# A nanobody against a head decoration protein from Rhodomicrobium

The starting design is a nanobody that meets its target, a head decoration protein from Rhodomicrobium, with both framework and complementarity-determining regions (CDRs).

Target: MTVFHEGRHPGAYIVGEVEYLSRETVTFASGAVVEPGTVVARVTASEKYVPLDPSKNDGSQTADGISFGHVDASAADAVGVITERLTAVSAAELLWPAGITEAQKTAALTALRAKHIKAR

Starting design: QVQLVESGGGLVQTGGSLRLSCAASGRTSSIDVVGWFRQAPGKEREFVSSIDLSGGSTFYANSVKGRFTISRDNAKNTVYLQMNSLKAEDTAVYYCAAGDLSGEYYDGGQQNVYWGQGTQVTVSS

Predicted complex (target, then binder):
Amino acid sequence: MTVFHEGRHPGAYIVGEVEYLSRETVTFASGAVVEPGTVVARVTASEKYVPLDPSKNDGSQTADGISFGHVDASAADAVGVITERLTAVSAAELLWPAGITEAQKTAALTALRAKHIKAR
Amino acid sequence: QVQLVESGGGLVQTGGSLRLSCAASGRTSSIDVVGWFRQAPGKEREFVSSIDLSGGSTFYANSVKGRFTISRDNAKNTVYLQMNSLKAEDTAVYYCAAGDLSGEYYDGGQQNVYWGQGTQVTVSS
């Protein structure tokens, strides 16, 4: 028996925002397929976005936004939209890297709160 | 419910300074964030700066960081944008906006963002 599962909907984590003014269009670096609600970071040297990786030291370790929609950057860089500021989000709807600790989540949420992205 | 009035715009020379005010009235307890946005002719409105009224934390667009300072006077229900070292590219209509990112005061999702009418800032060389 095959069960069909719908993917995550764009912006499902958003509870409140300043419409499109809370979002930015950015380049996602090649290497991943990014789901809506994925906590993302900006690589300092390239200024491209990747899923948060607390084990890195190139900027990927610091949360900088949340992917609004699905972004397929598996084969090449891709343009996508992030929540970048001024947004209330559902903490339960955020997607985290495997193995992330509670302390690392707290640090990421603190970094997002500095951009007035408030998880609740 | 909440009315916002911007003031303080005007004509200023490059390198000059202006201070914008955003005065809030009405149900001001229903807002917890105030931001400044700007729109130059032929461009989309863009974020400038924001302040979280609950703790006073501030956030800035990279293009204005170090030159602009957002602040508040809770007794006057007024938020200010001090703009220093003005450049030609700062010419725009400046809007304040206020919202409730907590959601405590409204039914359902977050729909209540209040906007002022805007104040013109013109930076001439």

Numbering is sequential along each chain, without antibody conventions. Every structure and binding effect described here is computed, not measured.

The binder's framework residues Phe37, Arg45, Phe47 and Trp115 cover a patch formed by target Val18, Leu21, Arg85 and Leu86. In CDR2, Ser50 and Ser57 hydrogen-bond to target His116, while Asp52 joins Asp32 of CDR1 in pairing with target Lys118. Leu101 of CDR3 lies against target Leu86, Thr87 and Lys118. Replacements are made in the binder, and each trial is compared with the working design, the best so far.

Trial 1. Upon replacement of Ser50 to Trp, the complex is predicted to form far less readily. The serine rests against target Leu86 and hydrogen-bonds to His116, whereas the variant cannot be placed reliably. The indole is probably too large for this site.

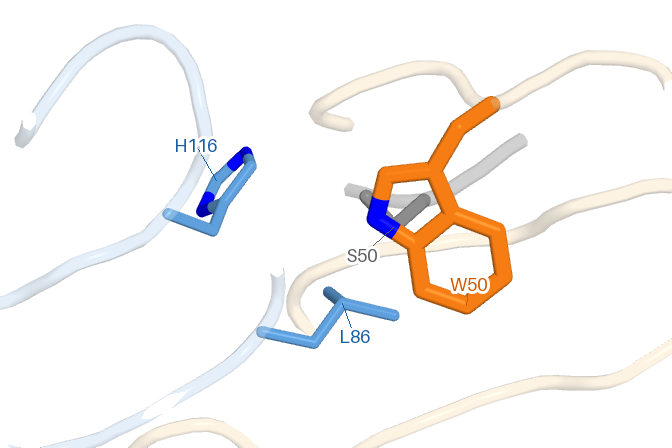
Ser50 to Trp beside target Leu86 and His116, with the old side chain gray, the new one orange and target residues blue. The close-ups each come from a single predicted structure, whose polar contacts are dashed; the text follows the consensus of the predictions, so the two can differ.

Trial 2. Predicted binding under Ser50 to Tyr, with Gln110 to Asn in CDR3, is severely impaired. Gln110 only grazes target Val15, making the better-connected Ser50 the likelier cause, but no dependable pose emerges and the effects cannot be separated here.

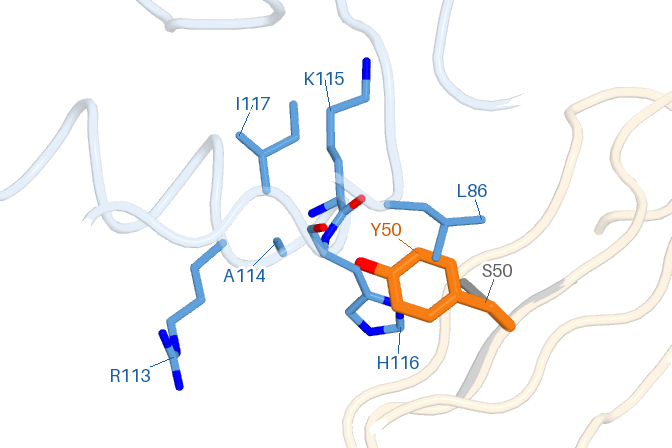
Ser50 to Tyr, laid onto the earlier pose, near target Leu86 and His116.

Trial 3. The binder bearing Val33 to Pro in CDR1 is expected to stick about as well as the working design. Proline presses on target His116, which valine only brushes, and the pose shifts. Binder Arg45 gains a salt bridge to target Glu19 as Asp32 loses its bridge to Lys118, perhaps an even trade. Valine stays.

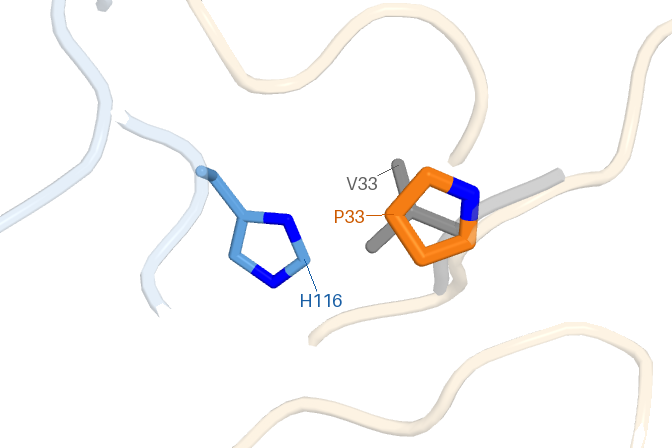
Val33 to Pro near target His116, with the old binder laid onto the new pose.

Trial 4. With Ser50 to Asp, the modelled complex forms much less readily, and no trustworthy pose is found. Aspartate is fairly small, so bulk is unlikely to be the whole story; burying a charge beside target Leu86 may also be costly.

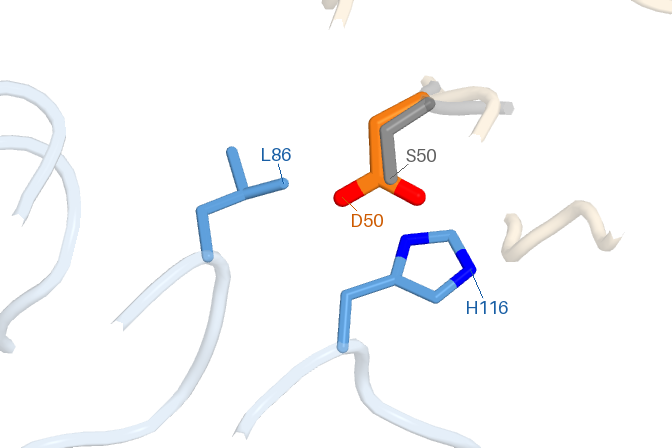
Ser50 to Asp beside target Leu86 and His116.

Trial 5. Under Leu101 to His, computed binding is impaired. Histidine keeps neither leucine's packing against target Leu86, Thr87 and Lys118 nor its backbone hydrogen bond to Arg120. The polar imidazole seems a poor substitute for a hydrocarbon surface.

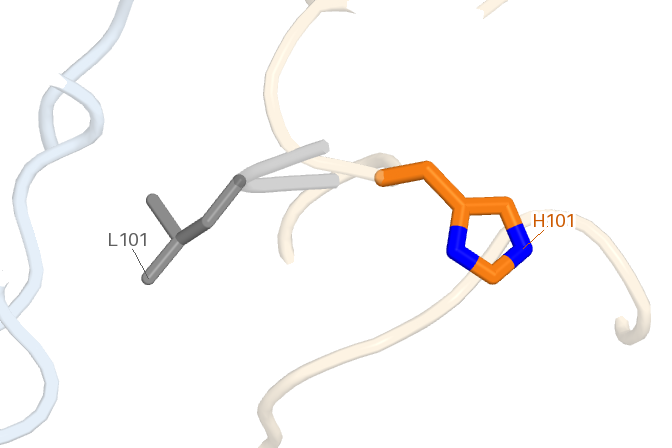
Leu101 to His, with the old binder laid onto the new pose and no target residue close enough to draw.

Trial 6. A binder bearing only Ser50 to Tyr is predicted to stick far worse than the working design. Again there is no reliable pose, so tyrosine suffices for a loss like that of trial 2. Its hydroxyl probably sits too far out to stand in for serine's.

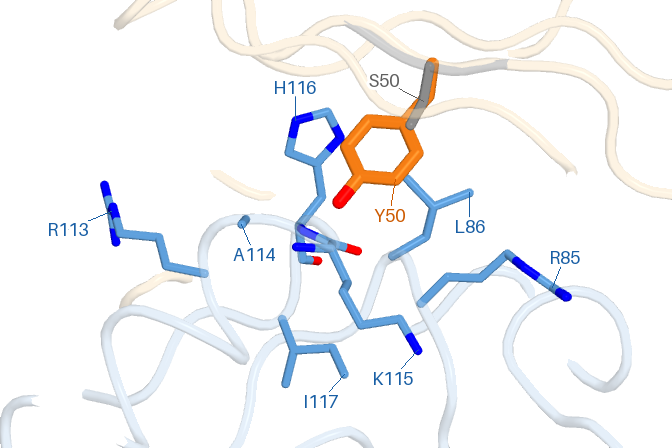
Ser50 to Tyr, laid onto the earlier pose, near target Arg85, Leu86 and His116.

Trial 7. Upon Ser57 to Arg, the complex is expected to form less readily. Arginine reaches target Ala114 and keeps the backbone hydrogen bond to His116, but loses the one made by serine's hydroxyl. Binder Leu101 also lets go of target Arg120. The new packing apparently does not repay these losses.

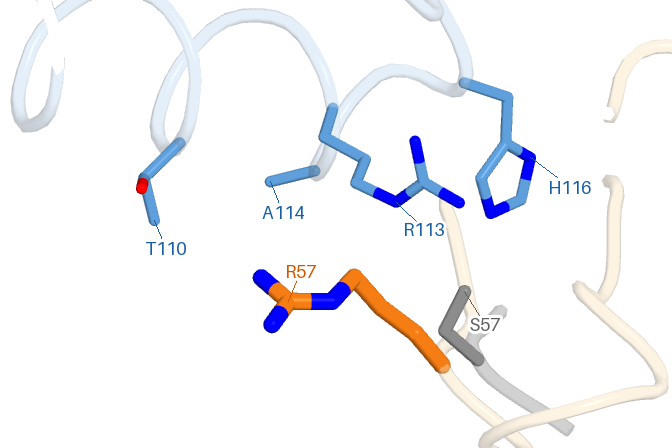
Ser57 to Arg near target Ala114 and His116.

Trial 8. Modelled binding under Gln111 to Leu in CDR3 is improved. Glutamine makes no lasting contact, whereas leucine lies against target Gly16 and Glu17 and forms a backbone-to-backbone hydrogen bond with Glu17. Its nonpolar side chain plausibly settles the loop there. Binder Phe59 also gains contact with target Glu84 and Arg85. This becomes the working design.

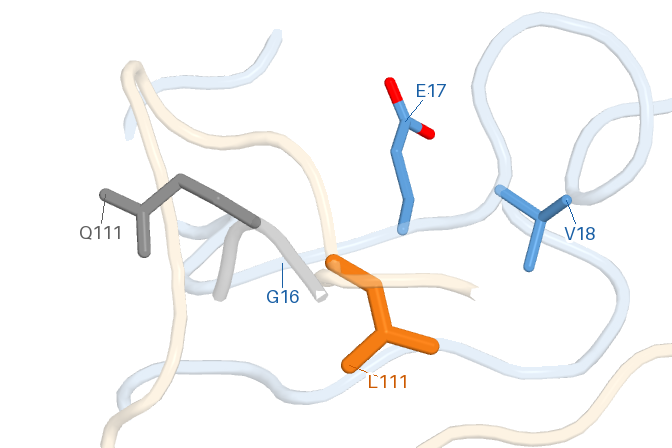
Gln111 to Leu near target Gly16, Glu17 and Val18, with the old binder laid onto the new pose.

Trial 9. The binder bearing Ile51 to His and Thr58 to Ile in CDR2 is predicted to stick worse than the working design. Both positions merely skim target His116 before and after, so the contacts do not explain the loss.

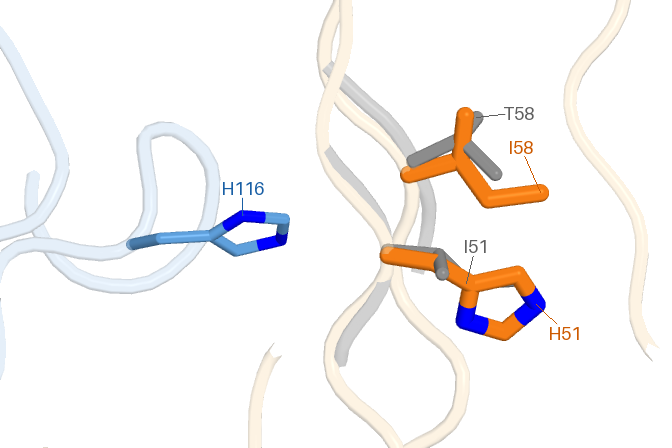
Ile51 to His and Thr58 to Ile near target His116.

Trial 10. With Ser50 to Leu and Leu111 to Trp, the computed complex forms far less readily. Position 50 loses its hydrogen bond to target His116, and tryptophan lies on target Leu86 and Thr87 instead of Gly16 and Glu17. The pose shifts and framework contacts are lost. Either replacement could be responsible.

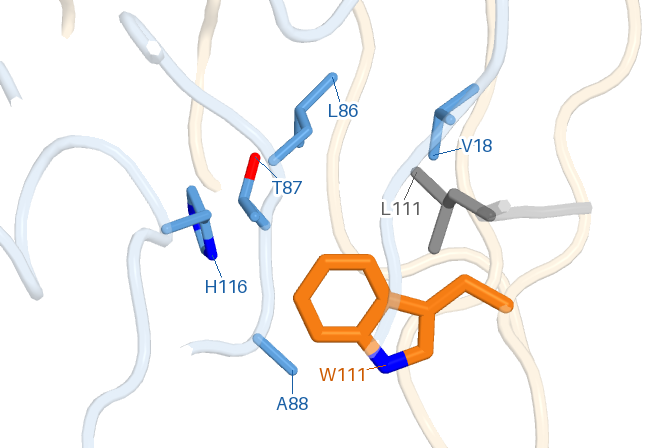
Leu111 to Trp near target Leu86 and Thr87, with the old binder laid onto the new pose.

Trial 11. Under Gly99 to Leu and Ser102 to Asp in CDR3, predicted binding is improved. Leucine covers the nonpolar target residues Val18 and Leu86, where glycine makes no stable contact. Aspartate trades serine's backbone hydrogen bond to target Arg120 for a salt bridge to Lys118. Both may contribute, and both enter the working design.

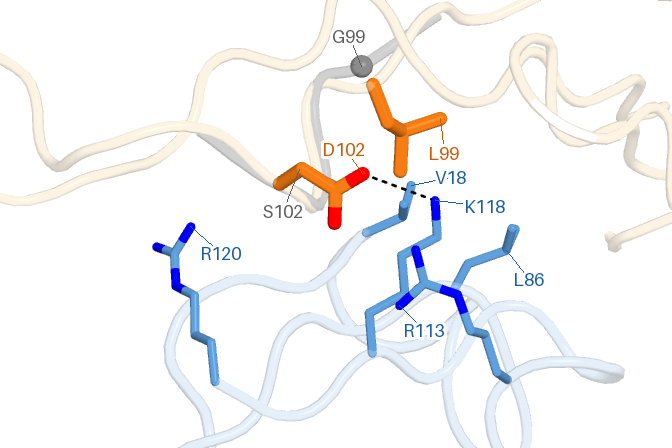
Gly99 to Leu and Ser102 to Asp near target Val18, Leu86, Lys118 and Arg120.

Trial 12. The binder bearing Leu101 to Tyr is expected to stick better than the working design. Tyrosine retains contact with target Leu86, Thr87, Lys118 and Arg120, reaches Ala88, and hydrogen-bonds to the backbone of His116. A broad ring with a polar tip seems to outweigh the loss of salt bridges from binder Asp32 and Asp102 to target Lys118. Tyrosine is carried forward.

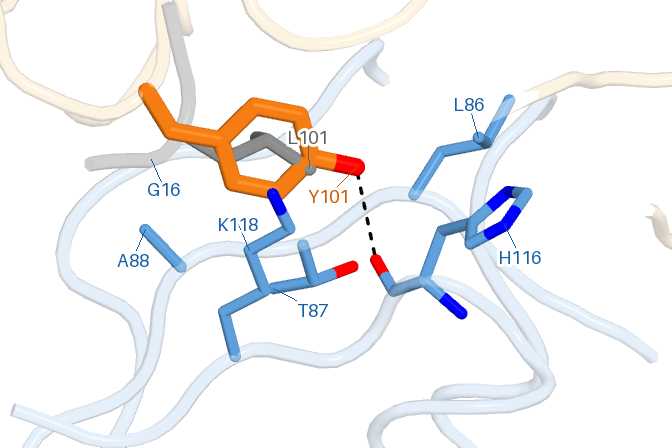
Leu101 to Tyr among target Leu86, Thr87, Ala88, His116 and Lys118.

Trial 13. Upon Ser50 to Thr and Tyr101 to Asn, the complex is predicted to form much less readily. Threonine, despite its hydroxyl, loses the bond to target His116, and the short, polar asparagine gives up tyrosine's packing and hydrogen bonds. The blame cannot be apportioned.

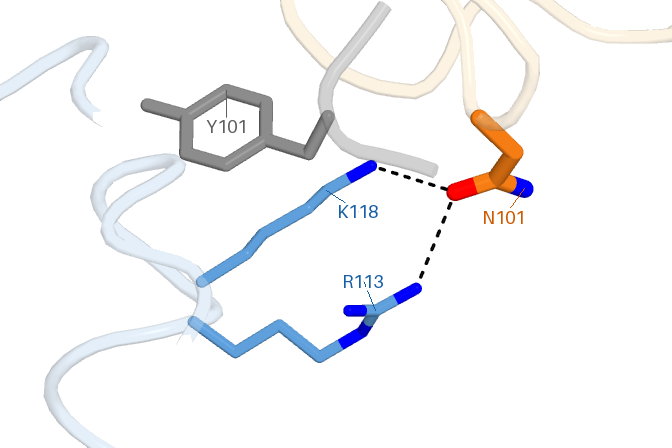
Tyr101 to Asn near target Arg113 and Lys118, with the old binder laid onto the new pose.

Trial 14. Computed binding under Phe59 to Glu is roughly preserved. Phenylalanine lies across target Glu84, Arg85 and Lys115. Glutamate forms a salt bridge with Lys115 but approaches the like charge of Glu84, effects that may cancel. Phenylalanine is kept.

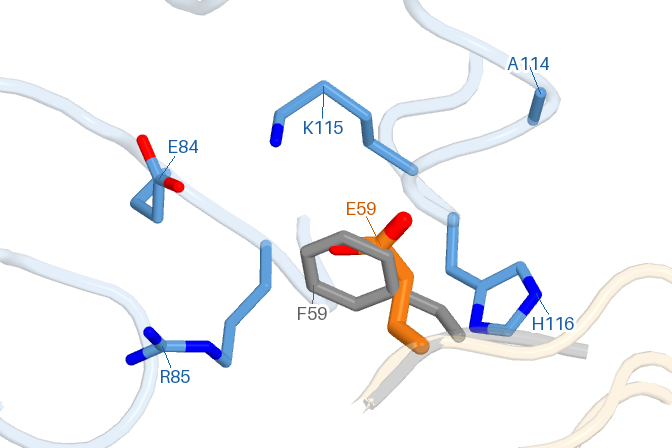
Phe59 to Glu near target Glu84, Arg85 and Lys115.

Trial 15. The binder bearing Leu111 to Met is predicted to stick about as well as the working design. Methionine, also flexible and nonpolar, keeps leucine's contacts with target Gly16 and Glu17 and reaches Thr87 without evident benefit. Leucine remains.

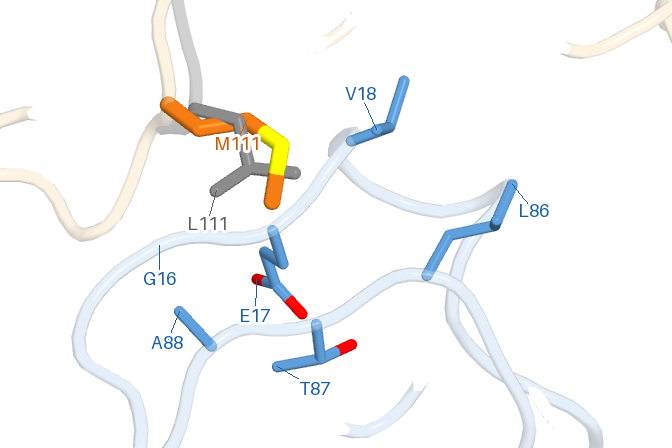
Leu111 to Met near target Gly16, Glu17 and Thr87.

Trial 16. With Asp102 to Tyr, the modelled complex forms about as readily. Aspartate by now scarcely meets target Arg120, whereas tyrosine leans on it. Binder Gly109 and Gln110 lose hydrogen bonds to the backbone of target Glu17 and Glu19, possibly offsetting the gain. Aspartate is retained.

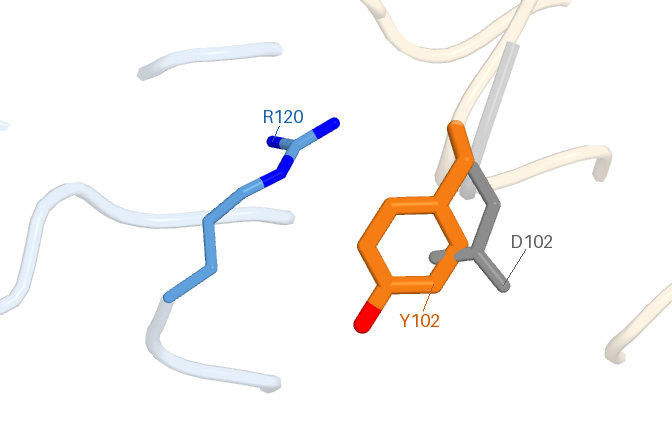
Asp102 to Tyr beside target Arg120.

Trial 17. Under Ser50 to Leu and Leu111 to Phe, predicted binding is greatly impaired. Leucine touches target Leu86 but cannot hydrogen-bond to His116. Phenylalanine covers more surface yet loses the backbone bond to target Glu17, and binder Phe37 and Phe47 come away from Leu86. Ser50 to Leu, shared with trial 10, is suspect but never tested alone.

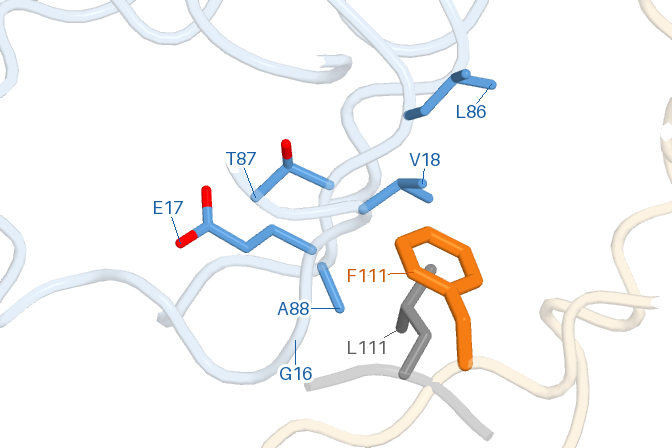
Leu111 to Phe among target Gly16, Glu17, Val18, Leu86 and Thr87.

Trial 18. The binder bearing Thr58 to Pro is expected to stick about as well as the working design. Either residue only brushes target Ala114 and His116, which may explain the tolerance, although binder Arg45 and Phe59 each give up some contact. Threonine stays.

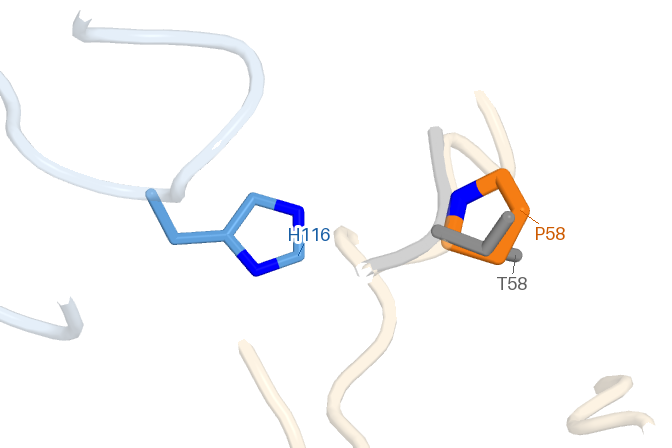
Thr58 to Pro near target His116.

The best design overall is that of trial 12, carrying Gly99 to Leu, Leu101 to Tyr, Ser102 to Asp and Gln111 to Leu. It is predicted to bind far better than the starting design, with a confidently modelled interface.

Final design: QVQLVESGGGLVQTGGSLRLSCAASGRTSSIDVVGWFRQAPGKEREFVSSIDLSGGSTFYANSVKGRFTISRDNAKNTVYLQMNSLKAEDTAVYYCAALDYDGEYYDGGQLNVYWGQGTQVTVSS

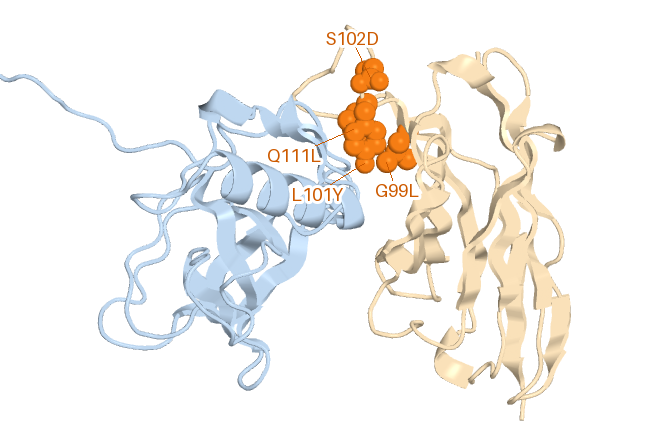
The final complex, with the target pale blue, the binder pale orange and side chains differing from the start as orange spheres.

The predictions favor a binder that covers target Val18, Leu21 and Leu86 with nonpolar side chains, here the framework aromatics and Leu99, while meeting target His116 with small hydroxyls at binder positions 50 and 57 and target Lys118 with Asp52. At binder position 101 they favor tyrosine, which combines broad packing with a hydrogen bond. At 111 they favor leucine or methionine, with the backbone paired to target Glu17. Binder positions 33, 58, 59 and 102 tolerate the single replacements tried.

The predictions chiefly disfavor replacing Ser50: Trp, Tyr and Asp each bring a large loss alone, and Leu and Thr appear only in much poorer combinations. They also disfavor Arg at 57, His at 101, and His51 together with Ile58. Asn at 101 and aromatics at 111 remain doubtful, having been tried only alongside a replacement of Ser50.